User: The target is a ribosomal protein eL8/eL30/eS12/Gadd45 domain-containing protein.

Target sequence: MAPKKNKRTADSINSRLALVMKSGKVTLGYKSTLKSLRTGKAKLVIIAGNTPPLRKSELEYYAMLSKTSVHHFSGNNIELGTACGKLFRCSTMAIIDAGDSDILTTSTE

Starting nanobody binder, numbered sequentially along the chain: QVQLQESGGGLVQAGGSLRLSCAASGNIGSIDLIGWYRQAPGKEREFVAAIDSGGGGYYADSVKGRFTISRDNAKNTVYLQMNSLKPEDTAVYYCASPSEKYWGQGTQVTVSS

A model of the two together, with the target as the first chain:
């Protein structure tokens, strides 16, 4: 089965995020992410690896209450921000509409 | 207030190298994040690389392994070393600092096949 690749190795999370930024809708930032969870708009929450533990736990709690998946991004908040094509830090974000991306339906890492 | 000025662009053959410079008029040591975007004709501006105040570099997937960002705080300058250049790297390269809301005029990089 040499020619097949598993789905996760075909696309990085960075490329899936880039497609969401072009074709979908996100909100960036802690407060706006909490608001999107509270209003039921968040489809996926992404938390940067260097997010303080208290804030991480709070986000996980609200995501659990709204039955929203959480992805723990392996990189720090600069890496997450630059993955979204921004020259600023992003510790927390929510996917509102994945657009053409398969980020909501595949394993990400 | 920081002002940014790019230099070092030019014409180079595929496989070649260039080093871009971004000179700042103020102290870049206090700038949290500074870096480069690029824009090819008819395309959206895309992120290339960033460097944090501690010297950590961050790269778009398309340039990882080929480009290296560095900073010299004493000279208030950020460098982008571009190796193994490809025709798809052809673009105007802009230095930017979002916290200063400043963009340079850009420097043209053209990579011939």
């Amino acid at each position: 089965m040499a020619p097949k690749k598993n789905k996760r190795t075909a696309d990085s999370i960075n490329s899936r995020l880039a497609l969401v930024m072009k074709s979908g809708k996100v909100t960036l930032g802690y407060k706006s992410t909490l608001k999107s969870l509270r209003t039921g708009k968040a489809k996926l929450v992404i938390i940067a690896g260097n997010t303080p533990p208290l804030r991480k736990s709070e986000l996980e709690y609200y995501a659990m209450l709204s039955k929203t998946s959480v992805h723990h991004f392996s990189g720090n908040n600069i890496e997450l921000g630059t993955a979204c094509g921004k020259l600023f830090r992003c510790s927390t974000m929510a996917i509102i509409d994945a657009g053409d991306s398969d980020i909501l339906t595949t394993s990400t890492e | 207030q920081v002002q940014l000025q790019e230099s070092g662009g030019g014409l180079v053959q595929a496989g070649g190298s260039l080093r871009l410079s971004c000179a700042a008029s103020g102290n870049i040591g206090s700038i949290d994040l500074i870096g480069w975007y690029r824009q090819a004709p008819g395309k959206e501006r895309e992120f290339v690389a960033a460097i944090d105040s501690g010297g950590g570099g961050y790269y778009a997937d398309s340039v990882k392994g080929r480009f290296t960002i560095s900073r010299d705080n004493a000279k208030n300058t950020v460098y982008l070393q571009m190796n193994s250049l490809k025709p798809e790297d052809t673009a105007v390269y802009y230095c930017a600092s979002p916290s200063e809301k400043y963009w340079g005029q850009g420097t043209q990089v053209t990579v011939s096949s």

Advisor: Every structure and binding outcome here comes from prediction, not measurement.

User: Assume the binder takes three swaps: serine 30 to glycine, aspartate 32 to glutamate and serine 99 to leucine. Is binding predicted to drop?

Advisor: No, it's predicted to rise, and this variant becomes the current lead. In CDR1, Asp32 forms a salt bridge with target Arg89, and the longer Glu32 keeps it while also packing against that arginine. Binder positions 30 and 99 make no lasting contact before or after. The extra reach may help, but this variant cannot separate the swaps.

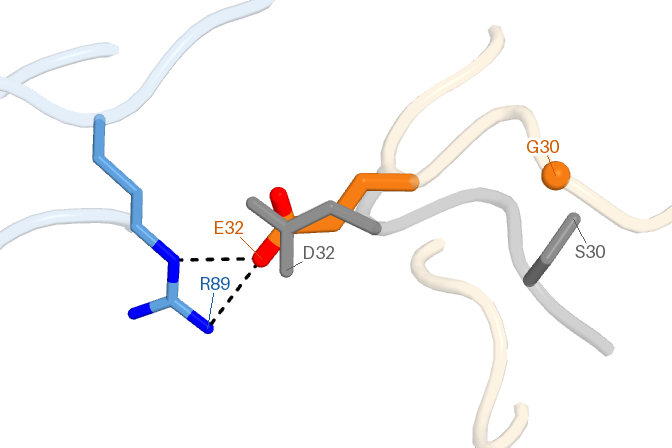
Aspartate 32 to glutamate and serine 30 to glycine with target Arg89, showing old side chains in gray, new ones in orange and target residues in blue. Dashes in these pictures mark polar contacts in a single prediction; the text follows the consensus of the predictions, so the two can differ.

User: What consequence do tyrosine 58 to valine, serine 97 to isoleucine and proline 98 to tyrosine have together?

Advisor: Predicted binding becomes much weaker. In the current lead, CDR2's Tyr58 rests against Ile78, Glu79 and Thr82 on a target helix, while in CDR3, Pro98 lies against target Leu87 and Ser97 grazes it. The variant has no reliable bound arrangement. Valine may be too short to cover the helix, though either enlargement in CDR3 could also be responsible.

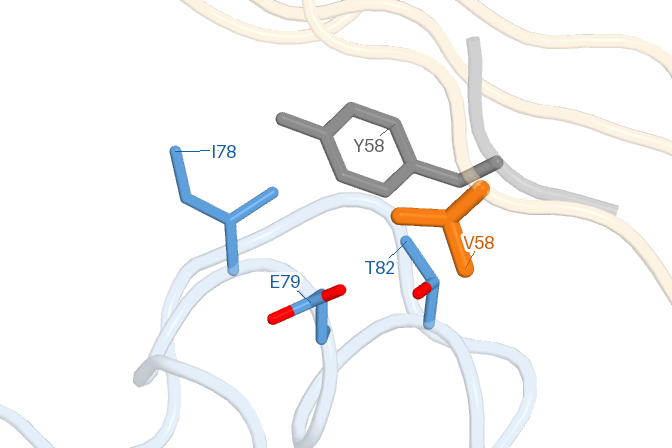
Tyrosine 58 to valine, with target Ile78, Glu79 and Thr82.

User: Would you expect glycine 29 to aspartate to loosen the binder's hold?

Advisor: Yes, the predicted hold loosens sharply, and the binder's placement becomes uncertain. Gly29 in CDR1 has no stable contact with the target, so contacts don't explain this. The loop may need glycine's backbone flexibility.

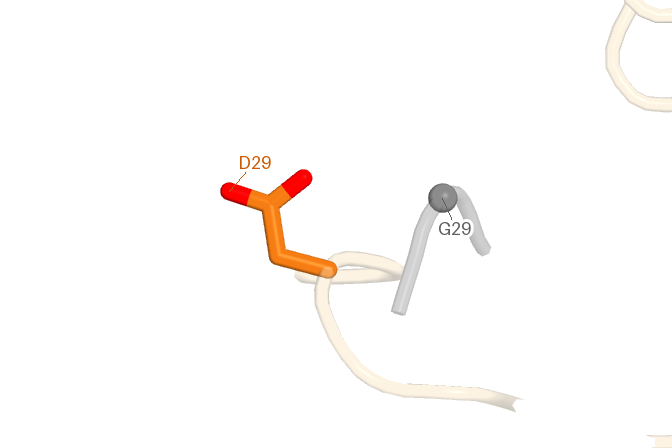
Glycine 29 to aspartate, overlaid on the current lead's pose, with no target residue close enough to draw.

User: If the binder carried glycine 35 to aspartate, would binding get stronger?

Advisor: No, it's predicted to weaken greatly. The binder's Gly35 just brushes target Leu87, and with aspartate no convincing complex emerges. A charged side chain probably fits poorly so near that hydrophobic leucine.

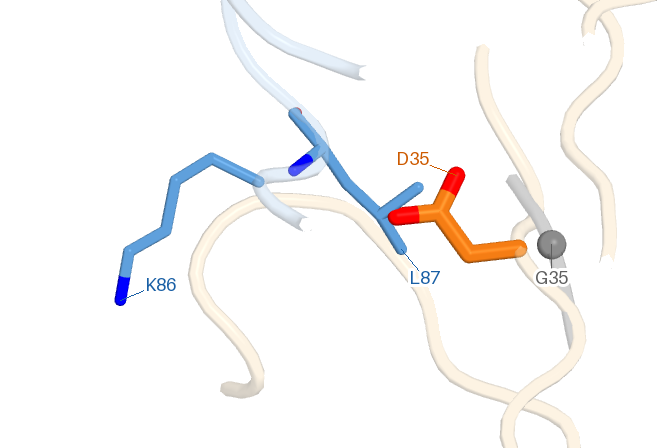
Glycine 35 to aspartate, overlaid on the current lead's pose, with target Lys86 and Leu87.

User: Suppose leucine 33 to tyrosine, alanine 50 to glutamine and serine 97 to tryptophan are introduced. Is binding predicted to drop?

Advisor: Yes, it's predicted to drop steeply. The binder's Leu33 nestles against the target's hydrophobic Ile78, Leu87 and Phe88. Binder Ala50 and Ser97 both skim Leu87, and Ala50 also reaches target Thr82. Every replacement is bulkier, so crowding is plausible, but there is no trustworthy structure to confirm it.

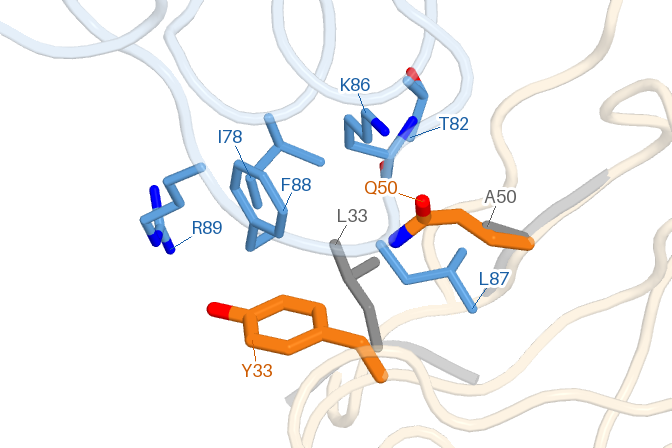
Leucine 33 to tyrosine and alanine 50 to glutamine, overlaid on the current lead's pose, with target residues including Ile78, Thr82, Leu87 and Phe88.

User: What do glutamate 32 to glutamine, tyrosine 58 to lysine and alanine 96 to valine do to binding?

Advisor: Binding becomes far weaker in the prediction, with no dependable placement. Glutamine lacks the charge that pairs with target Arg89, lysine lacks the ring that covers the target helix, and valine adds bulk where Ala96 lightly meets target Leu87. Any of these could contribute.

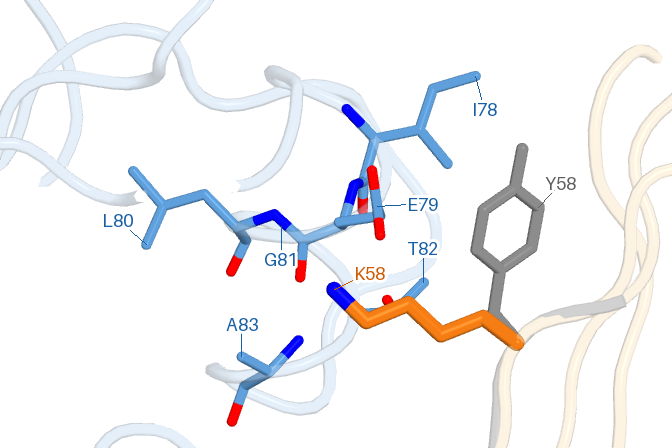
Tyrosine 58 to lysine, overlaid on the current lead's pose, with target Ile78 through Ala83.

User: Would you expect glutamate 32 to tyrosine alone to loosen the hold?

Advisor: Yes, the modelled hold loosens greatly. Glu32 both lies against target Arg89 and pairs with its charge, whereas the tyrosine variant finds no clear seat on the target. A neutral ring cannot form that salt bridge, which suggests the charge matters, although the added bulk may also hurt.

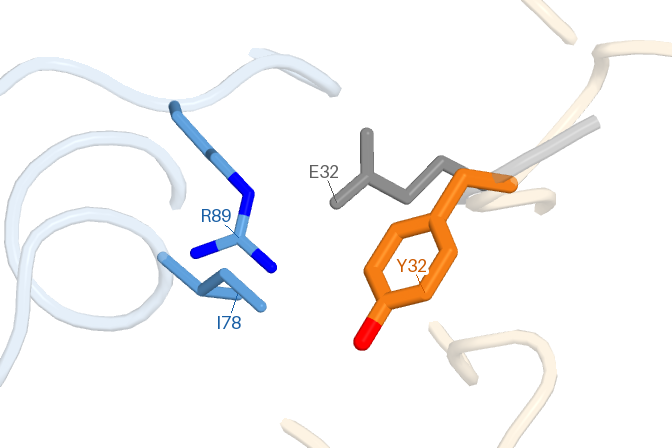
Glutamate 32 to tyrosine, overlaid on the current lead's pose, with target Ile78 and Arg89.

User: If the binder carried tyrosine 58 to phenylalanine, would it bind more strongly?

Advisor: No, it's predicted to bind far more weakly, with no well-defined complex. The swap removes only the hydroxyl from the ring lying against target Ile78, Glu79 and Thr82. That group may suit this partly polar surface, but Tyr58 shows no hydrogen bond to the target, so the contacts leave the size of the loss unexplained.

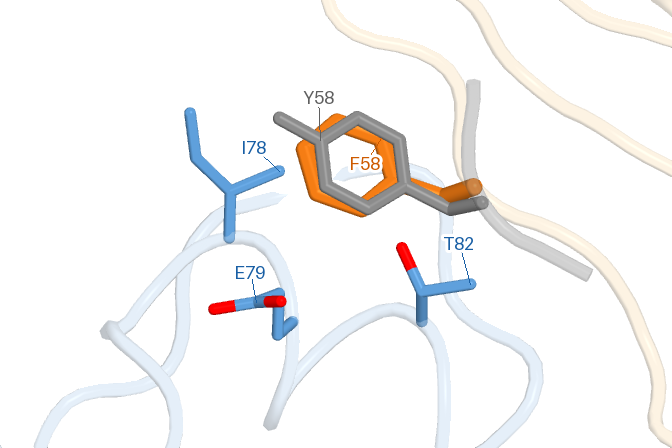
Tyrosine 58 to phenylalanine, with target Ile78, Glu79 and Thr82.

User: Assume glutamate 32 to lysine, isoleucine 34 to arginine and alanine 50 to phenylalanine go in together. Is binding predicted to fall?

Advisor: Yes, a large fall is predicted, and the new contacts are uncertain. Lysine puts a positive charge where Glu32 pairs with the target's positive Arg89. Binder Ile34 and Ala50 only graze the target around Leu87, where a long charged chain or a large ring may fit badly.

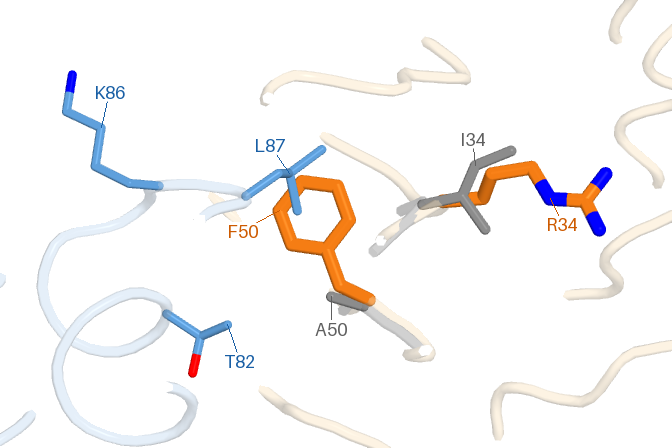
Alanine 50 to phenylalanine and isoleucine 34 to arginine, overlaid on the current lead's pose, with target Thr82, Lys86 and Leu87.

User: What is the consequence of isoleucine 34 to lysine, aspartate 52 to methionine and proline 98 to isoleucine?

Advisor: Computed binding becomes much weaker, without a credible bound structure. In the current lead, Ile34 brushes target Leu87, Pro98 presses against it, and Asp52 skims target Ile78. Position 34 usually faces into a nanobody's core, so lysine might disturb the fold, but its effect isn't isolated.

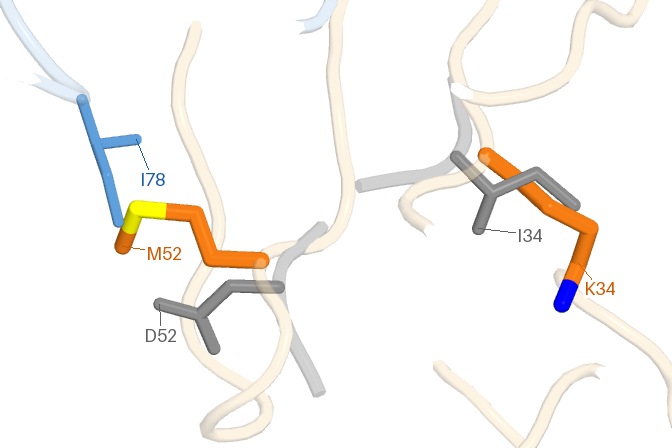
Aspartate 52 to methionine and isoleucine 34 to lysine, overlaid on the current lead's pose, with target Ile78.

User: Would you expect aspartate 52 to methionine by itself to loosen the hold?

Advisor: Yes, it's predicted to loosen severely. Asp52 in CDR2 makes only glancing contact with target Ile78, yet the methionine variant cannot be placed reliably. So slight a contact explains little; perhaps aspartate helps shape the loop.

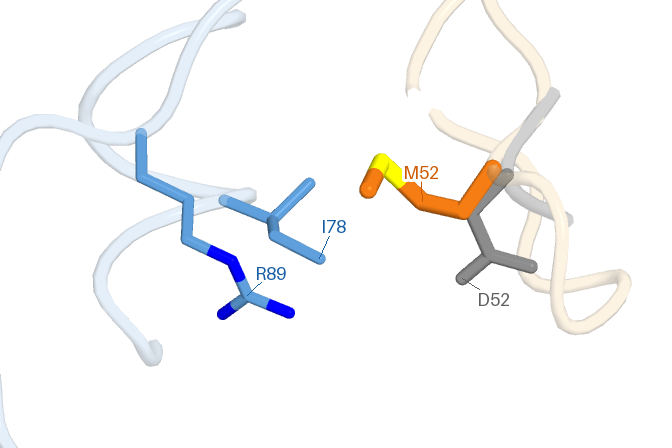
Aspartate 52 to methionine, overlaid on the current lead's pose, with target Ile78 and Arg89.

User: If the binder carried proline 98 to serine, would binding get stronger?

Advisor: Yes, it's predicted to get much stronger, and this variant becomes the current lead. Ser98 touches target Leu87 less than proline does, but its CDR3 neighbours now engage. Binder Leu99 forms a backbone-to-backbone hydrogen bond with Leu87 and leans on target Phe88, while binder Glu100 settles against target Lys86. The binder's Glu32 loses its packing with target Arg89 but keeps the salt bridge. Removing proline's rigid ring probably lets CDR3 lie along the target loop.

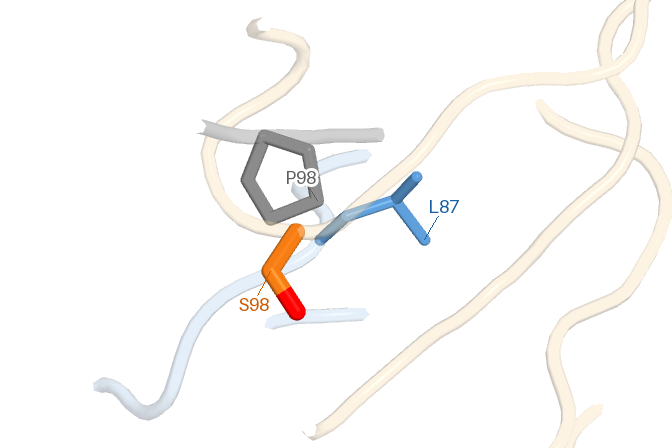
Proline 98 to serine, with target Leu87.

User: Assume glutamate 32 to aspartate is now introduced, restoring the starting residue. Is binding predicted to drop?

Advisor: Yes, it's predicted to drop, so Glu32 stays. The salt bridge with target Arg89 survives, but contacts elsewhere go: binder Tyr37 no longer packs against target Gly85, nor binder Tyr58 against target Thr82, and binder Asp61 loses its hydrogen bond to target Ser15. The shorter acid may shift the binder as it reaches for the arginine.

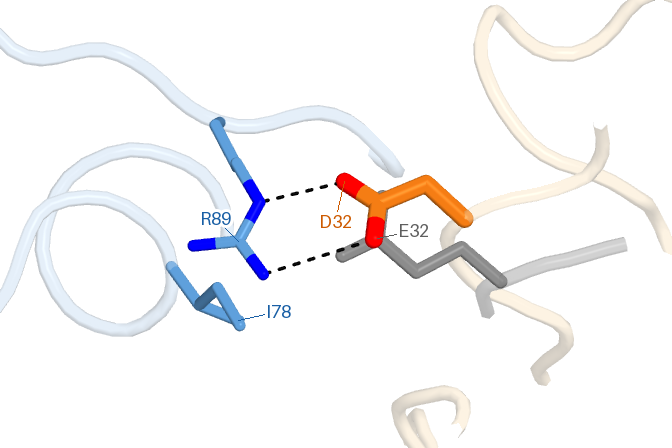
Glutamate 32 to aspartate, with target Ile78 and Arg89.

User: What consequence does serine 98 to valine have?

Advisor: Predicted binding becomes far weaker. Valine packs against target Leu87 and Phe88, where serine only grazes Leu87. However, binder Leu99 loses both its backbone hydrogen bond and its contact with Phe88, and binder Asp61 loses its hydrogen bond to target Ser12. Like proline, valine seems to gain local packing at the expense of its neighbour's fit.

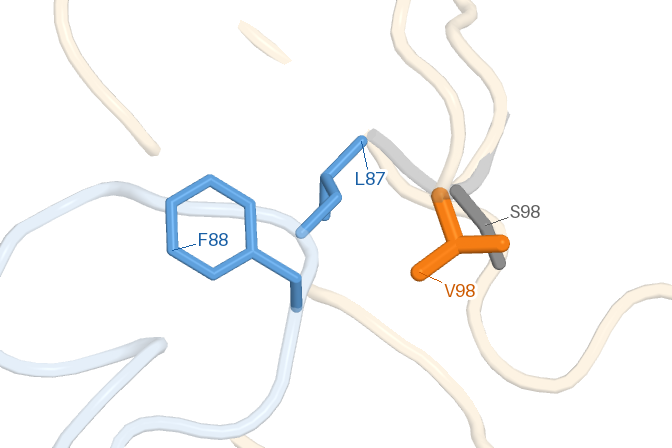
Serine 98 to valine, with target Leu87 and Phe88.

User: Would you expect glycine 35 to tyrosine, aspartate 52 to isoleucine and serine 98 to leucine to loosen the hold?

Advisor: Yes, the computed hold is far looser, and no clear binding mode remains. Binder Gly35 and Ser98 lightly touch target Leu87, as binder Asp52 does target Ile78. Larger, more hydrophobic residues may crowd these spots or reshape the loops, though the swaps can't be judged separately.

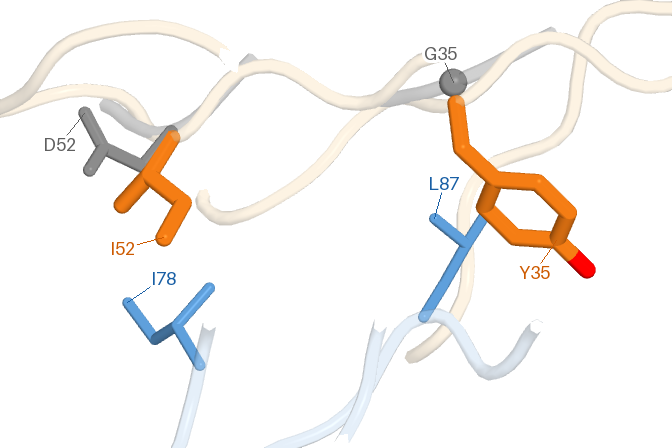
Aspartate 52 to isoleucine and glycine 35 to tyrosine, overlaid on the current lead's pose, with target Ile78 and Leu87.

User: If the binder carried tyrosine 58 to phenylalanine, serine 97 to tyrosine and serine 98 to glycine, would binding strengthen?

Advisor: No, it's expected to weaken greatly, leaving the new contacts unresolved. In the current lead, both serines skim target Leu87 and Tyr58 covers the target helix. Phenylalanine 58 alone is already strongly disfavored in the earlier variant, so this says little about the other swaps.

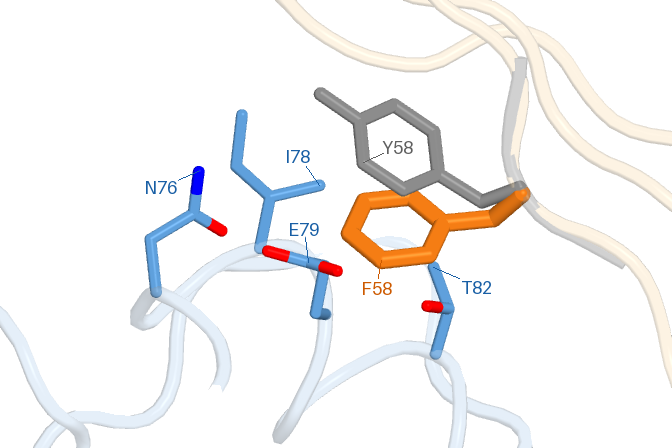
Tyrosine 58 to phenylalanine, with target Asn76, Ile78, Glu79 and Thr82.

User: Which design is best overall?

Advisor: It combines serine 30 to glycine, aspartate 32 to glutamate, proline 98 to serine and serine 99 to leucine. Its predicted binding is far better than the starting design's, with moderate confidence in the interface.

Final sequence: QVQLQESGGGLVQAGGSLRLSCAASGNIGGIELIGWYRQAPGKEREFVAAIDSGGGGYYADSVKGRFTISRDNAKNTVYLQMNSLKPEDTAVYYCASSLEKYWGQGTQVTVSS

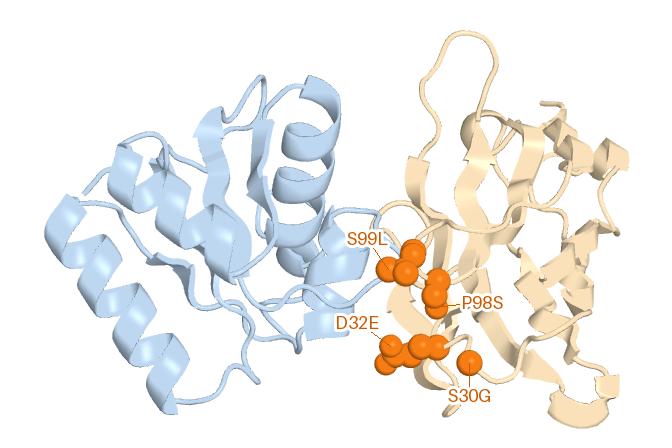
The whole final complex, with the target pale blue, the binder pale orange and side chains that differ from the start as orange spheres.

User: What does this target want from a binder?

Advisor: The predictions favor hydrophobic and aromatic side chains over the target's Gly85 to Phe88 loop and the nearby helix bearing Ile78 and Thr82. The binder supplies Leu33, framework Tyr37 and Phe47, and Tyr58, where tyrosine is preferred to phenylalanine. They also favor an acid at binder position 32 facing target Arg89, with glutamate ahead of aspartate, while framework Asp61 hydrogen-bonds to target Ser12 and Ser15.

In CDR3, they favor a small serine at 98, apparently because it lets Leu99 and Glu100 pack along the target loop and hydrogen-bond to its backbone. They disfavor proline or valine there, aspartate in place of binder Gly29 or Gly35, and methionine in place of binder Asp52. Combinations that add bulk around target Leu87 also fare poorly, so a light contact should not be taken for space to fill.